# Reading an antibody interface with a Leptomonas DUF306 protein

The starting design is an antibody Fv that sits across strands and a neighboring loop of a DUF306 domain-containing protein from Leptomonas. All structures and binding effects here are computed, not measured. Numbering is sequential along each chain.

Target: MKMSILFDKYNVEEFDSAPFTEHATVVFTKGEIGMMGLHAKVANVMSGDLHDQNHVLKGLVISTMMYGTETQMELERALSHGCDSGMAYKLRGGKVTLTTDSHTIVLTPQ

Starting design: VH: EVKLQESGPSLVKPSQTLSLTCSVTGDSITLGDWSWIRQFPGNRLEYMGFVDDDGDTNYNPSLKSRISITRDTSKNQYYLDLNSVTTEDTAVYYCANWLRGYWGQGTTVTVSS VL: DIELTQSPATLSVTPGNSVSISCRASQSFTNIYQQRSLFWYQQKSHESPRLLIKYLSSLGSGIPSRFSGSGSGTDFTLSINSVETEDLAVYFCQQYAYGLLTFGGGTKLEIK

Predicted structure:
């Protein structure tokens, strides 16, 4: 069931329906009971613990303080805000689509 | 249950290379960051470096000229090599995934003639 | 490099009383995502560090609610409400906001 189907390493393929041309990865791992670990590499390293409530991922994340391109920083803001406010997820054809209140992020398995 | 276990020599002579192995069970080292952290006499903790999910490394700048962290994903092991050791490298060496709170038991390494 | 300075270095307390341990960063953490990188560890004699507080203020697995973390900017605090005898340990803060993991020097909690 459930969050464990997401455990894998992904590339960010799309951001807001456009190809994401910079290299960015998202890893979902087994966490503590009822939780899933997040580890993302964009310009910064972003890490956290997420829980799943009715197909919405939510939880606490941390991030390093490095500068990146505006495109990288936009994705990082979308991920960090999405973790705080909730990201609906959909798994289809091996791809994971994360939907926040204002953004979409498409992840493909490596 | 995730377990980390350090192995290697307990005594190394000055100028030699300290080589340690971390064996990980219960999780894959291809997911997340896997680190070496040492603790000196007097309790001070020092981050040494990690190998990430891509096999890339991040090293403490103070050690950058002497340290190498590598991995073997088929054995689910990662390794520390610290070159040109001195008595100041005497410490307890831990392998750890600090973000997830996984620490090995630690292995004491003494650098002495 | 971020330097974390813990105070006091040693603290002696009677069981049942409450204590606070300070961790001061040499540079300010600019937002919550960096402040959340402030973790606390408990280390008892002859044991590995144990994750006590993660993400600034969240309890680690199996950690009693008498432990709490707080802070912002440069000033962070571990609080232990109603100290128990098993709390005898060294406590460390740790951060990762600047891409280099650094630890405080530790605070030794002694029980009277």
């Amino acid at each position: 069931m459930k969050m464990s189907i997401l455990f894998d390493k992904y590339n960010v393929e799309e951001f807001d329906s456009a190809p994401f041309t910079e290299h960015a990865t998202v890893v979902f791992t087994k966490g503590e009971i009822g939780m899933m670990g997040l580890h993302a590499k964009v310009a910064n390293v972003m890490s956290g613990d997420l829980h799943d409530q009715n197909h919405v991922l939510k939880g606490l994340v941390i991030s390093t303080m490095m500068y990146g391109t505006e495109t990288q920083m936009e994705l990082e803001r979308a991920l960090s805000h999405g973790c705080d406010s909730g990201m609906a997820y959909k798994l289809r054809g091996g791809k994971v689509t994360l939907t926040t209140d204002s953004h979409t992020i498409v992840l493909t398995p490596q | 249950e995730v377990k980390l276990q350090e192995s290697g020599p307990s005594l190394v002579k000055p100028s030699q290379t300290l080589s340690l192995t971390c064996s990980v069970t219960g999780d894959s080292i291809t997911l997340g960051d896997w680190s070496w952290i040492r603790q000196f006499p007097g309790n001070r903790l020092e981050y040494m470096g990690f190998v990430d999910d891509d096999g890339d490394t991040n090293y403490n700048p103070s050690l950058k000229s002497r340290i190498s962290i590598t991995r073997d994903t088929s054995k689910n092991q990662y390794y520390l090599d610290l070159n040109s050791v001195t008595t100041e490298d005497t410490a307890v060496y831990y392998c750890a995934n600090w973000l997830r709170g996984y620490w090995g038991q630690g292995t004491t390494v003494t650098v002495s003639s | 490099d971020i330097e974390l300075t813990q105070s006091p270095a040693t603290l002696s307390v009677t069981p049942g009383n409450s204590v606070s341990i300070s961790c001061r960063a040499s540079q300010s953490f600019t937002n919550i995502y960096q402040q959340r990188s402030l973790f606390w560890y408990q280390q008892k004699s002859h044991e590995s560090p144990r994750l006590l507080i993660k993400y600034l203020s969240s309890l680690g697995s199996g950690i009693p609610s008498r432990f709490s973390g707080s802070g912002s900017g440069t000033d962070f605090t571990l609080s232990i409400n109603s100290v128990e005898t098993e709390d005898l340990a060294v406590y460390f803060c740790q951060q990762y906001a600047y891409g280099l993991l650094t630890f405080g020097g530790g605070t030794k909690l002694e029980i009277k």

The heavy chain brings several aspartates to target Lys9, His39 and Lys41. The light chain covers target Leu60 through Met65 and reaches Asp49 and the helical Asp84. Each step mutates the best design so far, called the baseline.

## CDR-L2 and the CDR3 loops

Light Tyr55 rests against target Gly48, Asp49, Leu60 and Ile62 and hydrogen-bonds to the Asp49 backbone, so what does light Y55K do? It is predicted to be strongly deleterious. No reliable pose emerges, but lysine probably covers this largely nonpolar patch poorly.

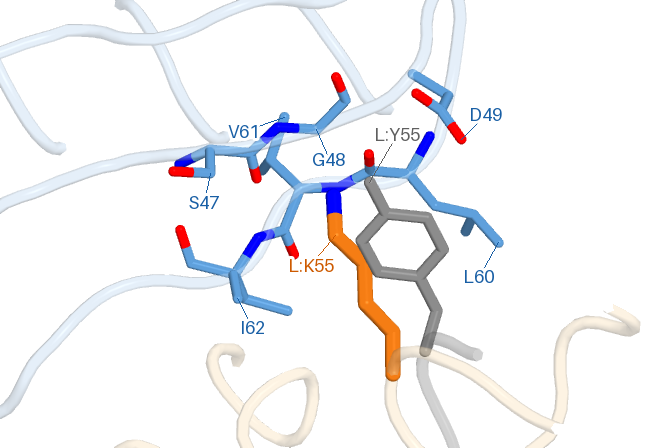
Light Y55K, overlaid on the earlier pose, with the old side chain gray, the new one orange and target residues including Asp49, Leu60 and Ile62 blue. The close-ups each come from a single predicted structure, whose polar contacts are dashed; a bond that most other predictions lack is treated as absent in the text.

What about heavy L31I + light Y55S + light G99T, which replaces that tyrosine, a leucine on target Val27 and Thr29, and a glycine grazing target Thr64? This variant is expected to be a much weaker binder. Its placement is uncertain, and the lost ring is only one of three possible causes.

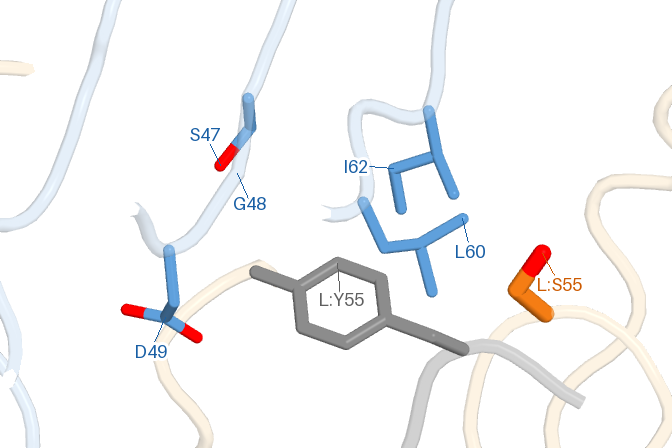
Light Y55S beside target Asp49, Leu60 and Ile62.

Light Ser61 only brushes target Glu32, so does the larger side chain of light S61Y matter? The mutation is predicted to be neutral and is not kept. Tyrosine leans on Glu32, but packing lost at target His39 and Asp84 may offset that gain.

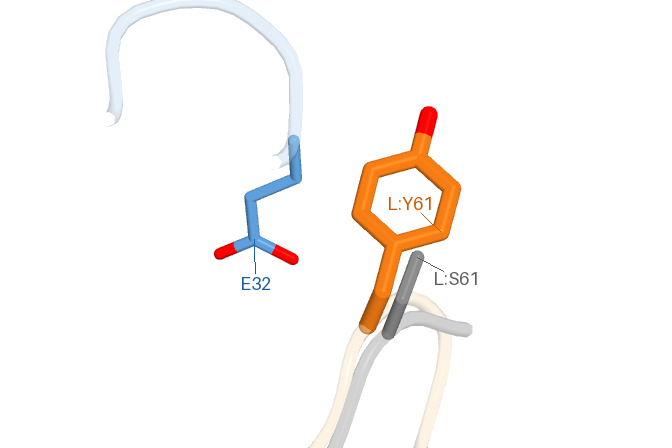
Light S61Y beside target Glu32.

Heavy Arg100 hydrogen-bonds to the target Lys30 backbone, while light Tyr96 lies against target Thr64 and light Gly99 grazes it. How does heavy R100Q + light Y96F + light G99L fare? It is predicted to be strongly deleterious, with no dependable pose to show why.

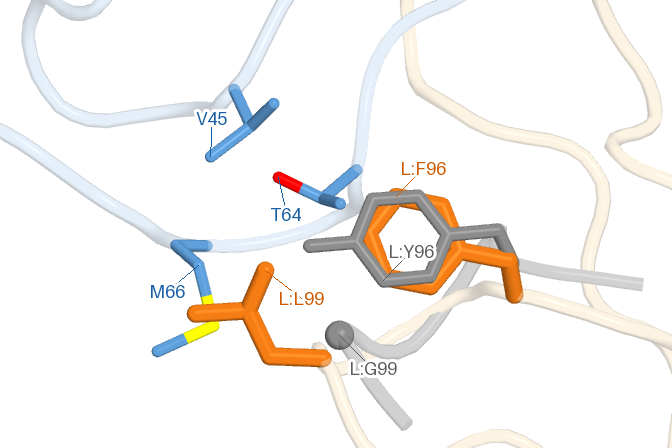
Light Y96F + light G99L near target Val45, Thr64 and Met66.

## Around target Lys9 and the Leu60–Met65 stretch

Heavy Asp54 forms salt bridges with target Lys9 and Lys41. What happens when heavy D54Q removes its charge? The change is predicted to be neutral, and the baseline stays. Glutamine just reaches target Gln110, two further salt bridges disappear, and heavy Thr30 gains a backbone hydrogen bond to target Lys9. The aspartate's bridges seem to add little, perhaps because water competes for these charges.

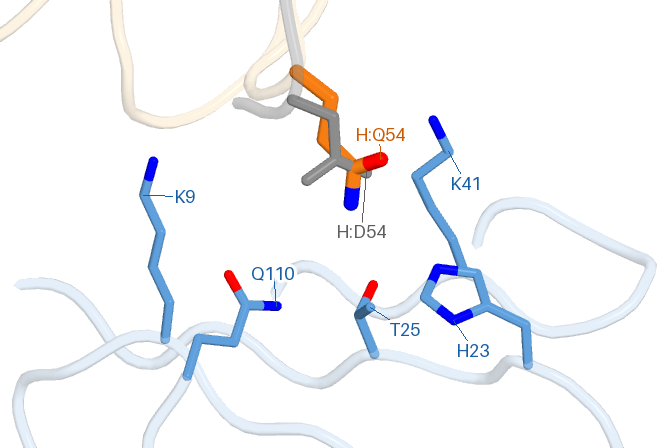
Heavy D54Q near target Lys9, Lys41 and Gln110.

Heavy Leu31 sits on target Val27 and Thr29, so how does the ring of heavy L31F fit? The variant is expected to be a stronger binder and becomes the baseline. Phenylalanine keeps both contacts and adds target Asp8 and Lys9, so broader coverage is the likely reason. Target Lys9 also trades its salt bridge with heavy Asp53 for a hydrogen bond to the heavy Thr30 backbone.

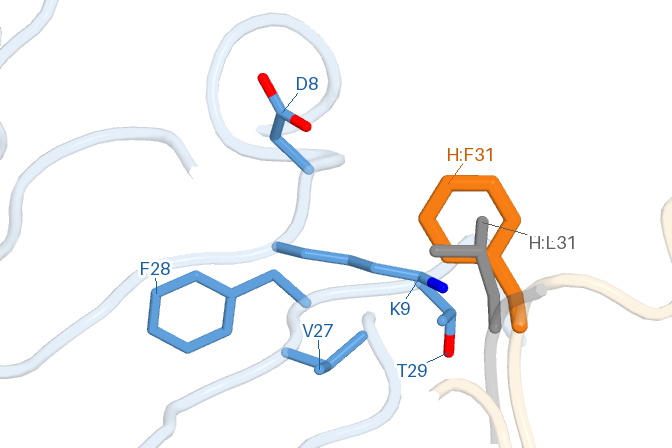
Heavy L31F near target Asp8, Lys9, Val27 and Thr29.

Light Tyr98 lies against target Met65. Does removing its hydroxyl with light Y98F matter? This is predicted to be neutral and is set aside. Phenylalanine keeps the contact, suggesting that the hydroxyl contributes little.

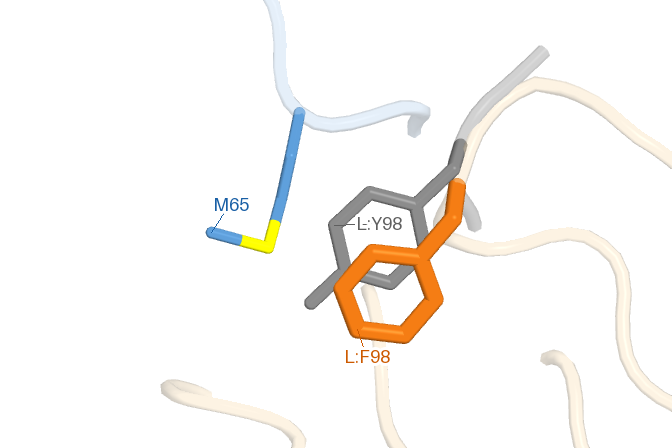
Light Y98F beside target Met65.

Light Arg36 touches target Leu60, hydrogen-bonds to the Val61 backbone and forms a salt bridge with Asp84. What follows from light R36I? The result is expected to be a much weaker binder. It cannot be placed reliably, but a short, nonpolar isoleucine can supply neither polar interaction, which plausibly explains the loss.

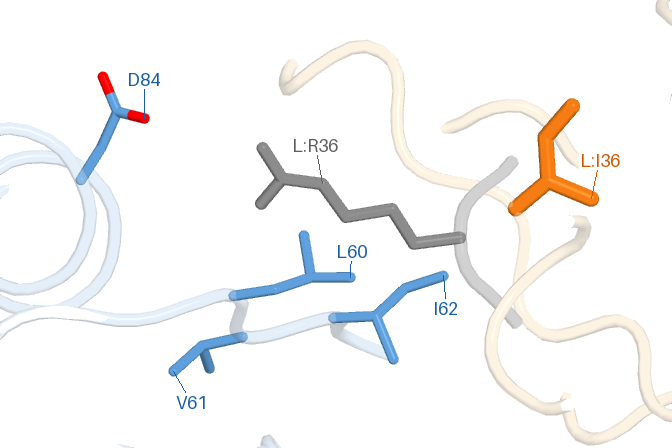
Light R36I near target Leu60, Val61 and Asp84.

In the current baseline, heavy Asp54 pairs only with target Lys41. What does heavy D54Y do? It is predicted to be strongly beneficial and is carried forward. Tyrosine lies against target Lys9, Thr25 and Gln110 and hydrogen-bonds to Gln110, while heavy Asp53 gains a hydrogen bond to target His39. Since glutamine made no difference here, the gain probably comes from tyrosine's contacts rather than from removing a charge.

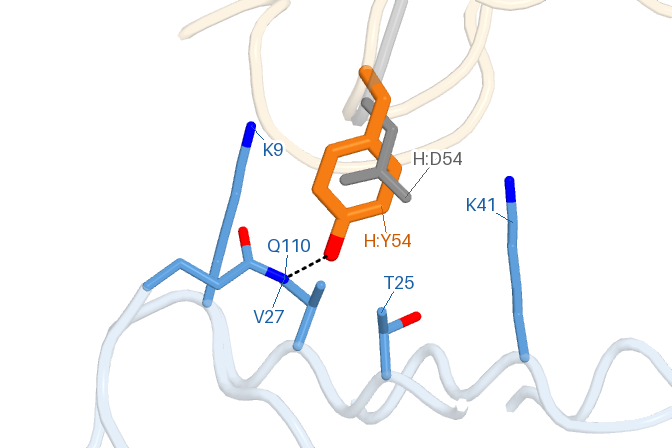
Heavy D54Y near target Lys9, Thr25, Lys41 and Gln110.

What if heavy Y54E puts a longer acid in place of that ring on target Lys9, Thr25 and Gln110? The swap is predicted to be strongly deleterious, so tyrosine stays. Glutamate restores the bridge to target Lys41, but the ring's contacts vanish, as does the bond from heavy Asp53 to target His39. Charge pairing appears to be a poor substitute.

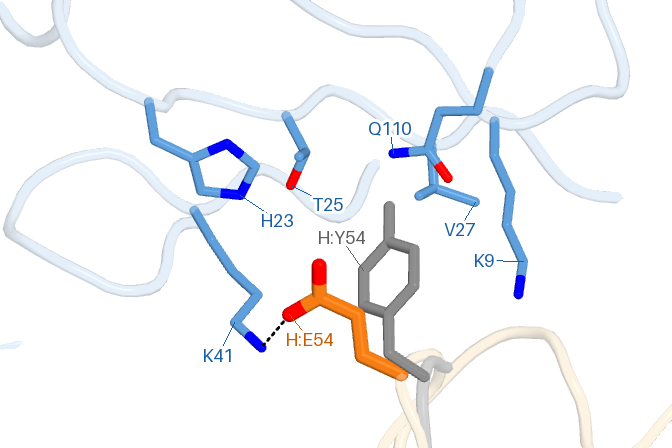
Heavy Y54E near target Lys9, Thr25, Lys41 and Gln110.

## Around target Val45 and Ile62

Heavy Leu99 touches target Ser47, light Tyr98 rests on target Met65, and light Gly99 grazes target Thr64. How does heavy L99F + light Y98Q + light G99L fare? It is expected to be a stronger binder, and all three mutations enter the baseline. Phenylalanine extends to target Gly48 and Ile62, the new leucine reaches Val45 and Met66, and glutamine only skims Thr64 and Met65. Heavy Asp33 also gains a salt bridge to target Lys41. Added nonpolar contact is a plausible reason, though no mutation is isolated.

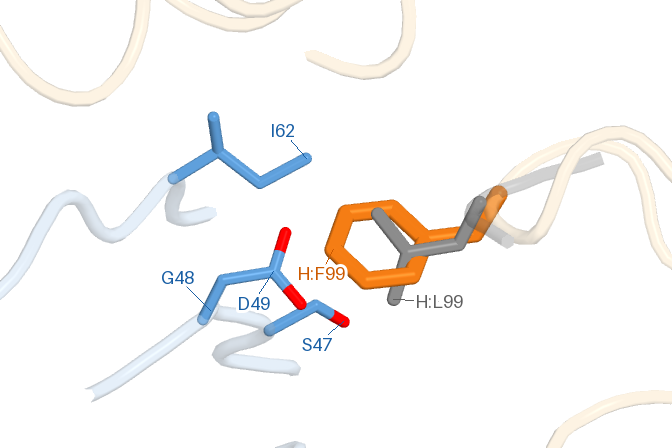
Heavy L99F near target Ser47, Gly48 and Ile62.

With light Tyr96 still against target Thr64, what does light Y96F do alone? It is predicted to be neutral and is not adopted. The ring keeps Thr64 and adds target Val45, so the hydroxyl looks dispensable.

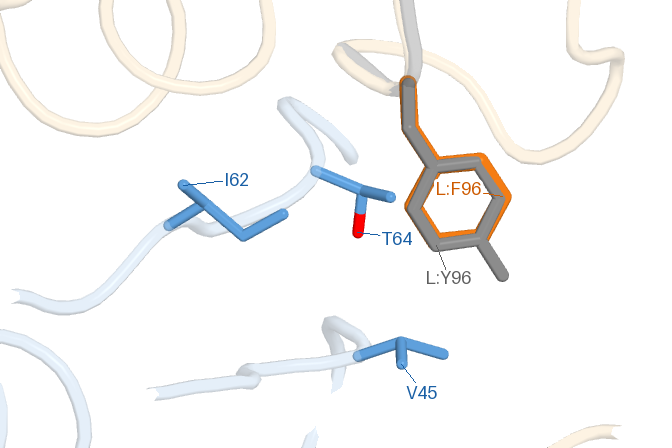
Light Y96F near target Val45 and Thr64.

Light Tyr55 now hydrogen-bonds to both backbone and side chain of target Asp49, while resting on Asp49, Leu60 and Ile62. What is the effect of light Y55F? It too is predicted to be neutral, and tyrosine remains. The hydrogen bonds go but the packing survives. Set beside the lysine result, this suggests that the ring matters more than its hydroxyl.

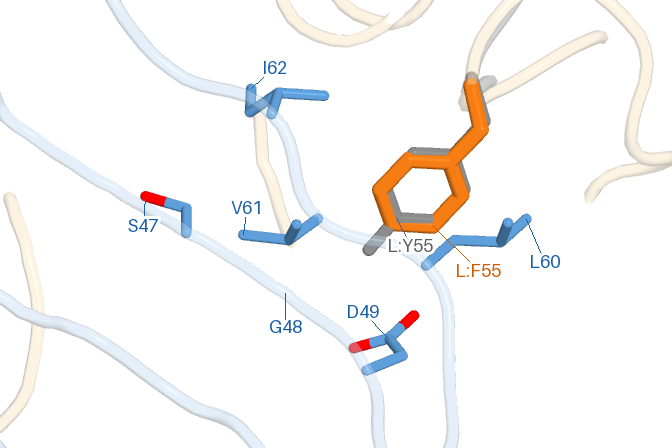
Light Y55F near target Asp49, Leu60 and Ile62.

## CDR-H2 and the surrounding loops

Heavy Asp53 hydrogen-bonds to target Lys9 and His39, heavy Tyr54 covers target Lys9, Thr25 and Gln110, and light Gln98 skims target Thr64 and Met65. What comes of heavy D53H + heavy Y54Q + light Q98N? The variant is expected to be a much weaker binder. Histidine bonds to target Thr25 and touches Val27, glutamine bonds to target His23, and asparagine brushes Thr64. Losing the tyrosine probably contributes, although the other mutations may too.

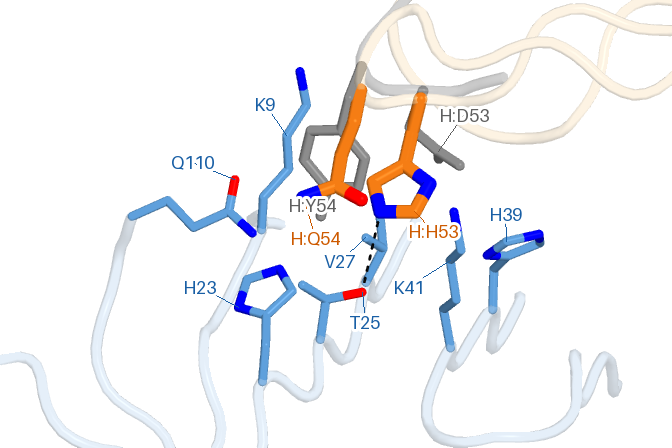
Heavy D53H + heavy Y54Q near target Lys9, His23, Thr25 and His39.

What about heavy D53T + light S61A + light Y96V, which replaces the same aspartate, a serine with no lasting contact, and the tyrosine on target Thr64? Together they are predicted to be strongly deleterious. Threonine rests on target Lys9 without the aspartate's hydrogen bonds, alanine stays unengaged, and valine scarcely reaches target Ile62 and Thr64. Heavy Asp33 also loses its links to target His39 and Lys41. Either the disrupted polar network or the missing ring could be responsible.

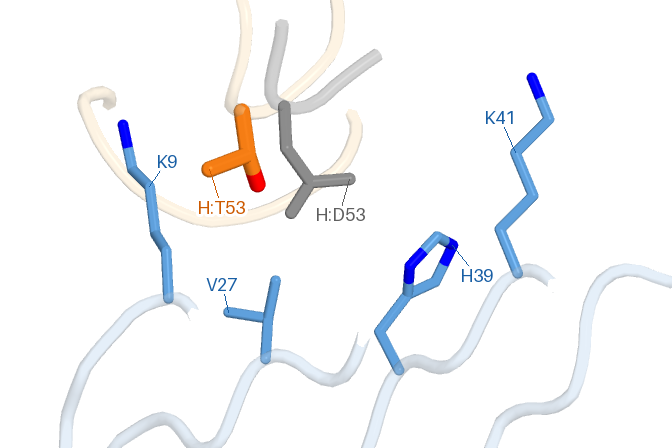
Heavy D53T near target Lys9, His39 and Lys41.

Heavy Asp52 pairs with target Lys41, heavy Phe99 covers target Ser47, Gly48 and Ile62, and light Ser61 has no stable partner. Where does heavy D52S + heavy F99L + light S61L lead? This step is predicted to be deleterious. Serine merely grazes Lys41, the heavy leucine keeps only Ser47, and the light leucine brushes target Glu32. The lost bridge and reduced packing may both contribute.

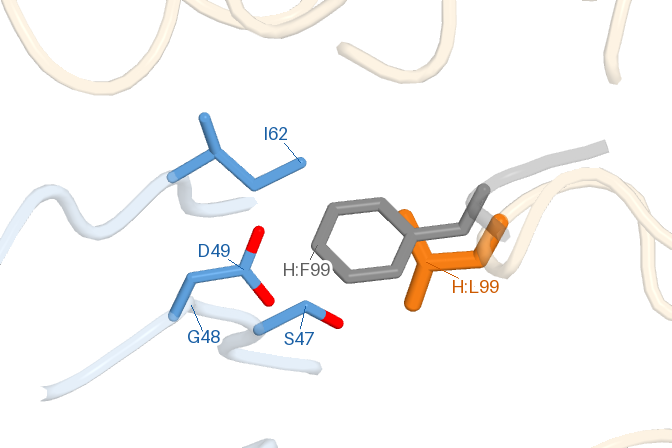
Heavy F99L near target Ser47, Gly48 and Ile62.

## The whole interface

The best design carries heavy L31F + heavy D54Y + heavy L99F + light Y98Q + light G99L. It is expected to be a much stronger binder than the start, and its interface is modelled with confidence.

Final design: VH: EVKLQESGPSLVKPSQTLSLTCSVTGDSITFGDWSWIRQFPGNRLEYMGFVDDYGDTNYNPSLKSRISITRDTSKNQYYLDLNSVTTEDTAVYYCANWFRGYWGQGTTVTVSS VL: DIELTQSPATLSVTPGNSVSISCRASQSFTNIYQQRSLFWYQQKSHESPRLLIKYLSSLGSGIPSRFSGSGSGTDFTLSINSVETEDLAVYFCQQYAQLLLTFGGGTKLEIK

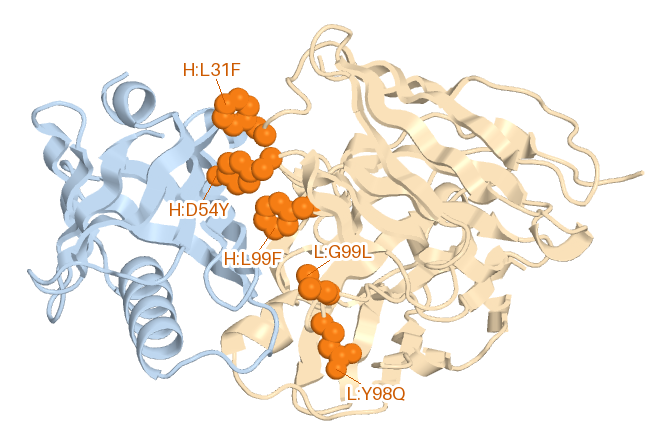
The final complex, with the target pale blue, the binder pale orange and side chains that differ from the start as orange spheres.

Against this target, the predictions favor aromatic side chains on the strands: phenylalanine at heavy 31 and especially tyrosine at heavy 54, both around target Lys9. They also favor heavy Phe99 on target Ile62 and light Leu99 on target Val45 and Met66, though that gain comes only as a group with light Gln98.

On the light chain, they favor an aromatic ring at 55 and arginine at 36, facing target Asp84, while the hydroxyls at light 55 and 96 appear individually optional. Keeping heavy Asp52, heavy Asp53 and a ring at light 96 looks prudent, on the evidence of combined mutations only. The predictions argue against lysine at light 55, isoleucine at light 36, and trading heavy Tyr54 for an acid simply because target lysines lie nearby.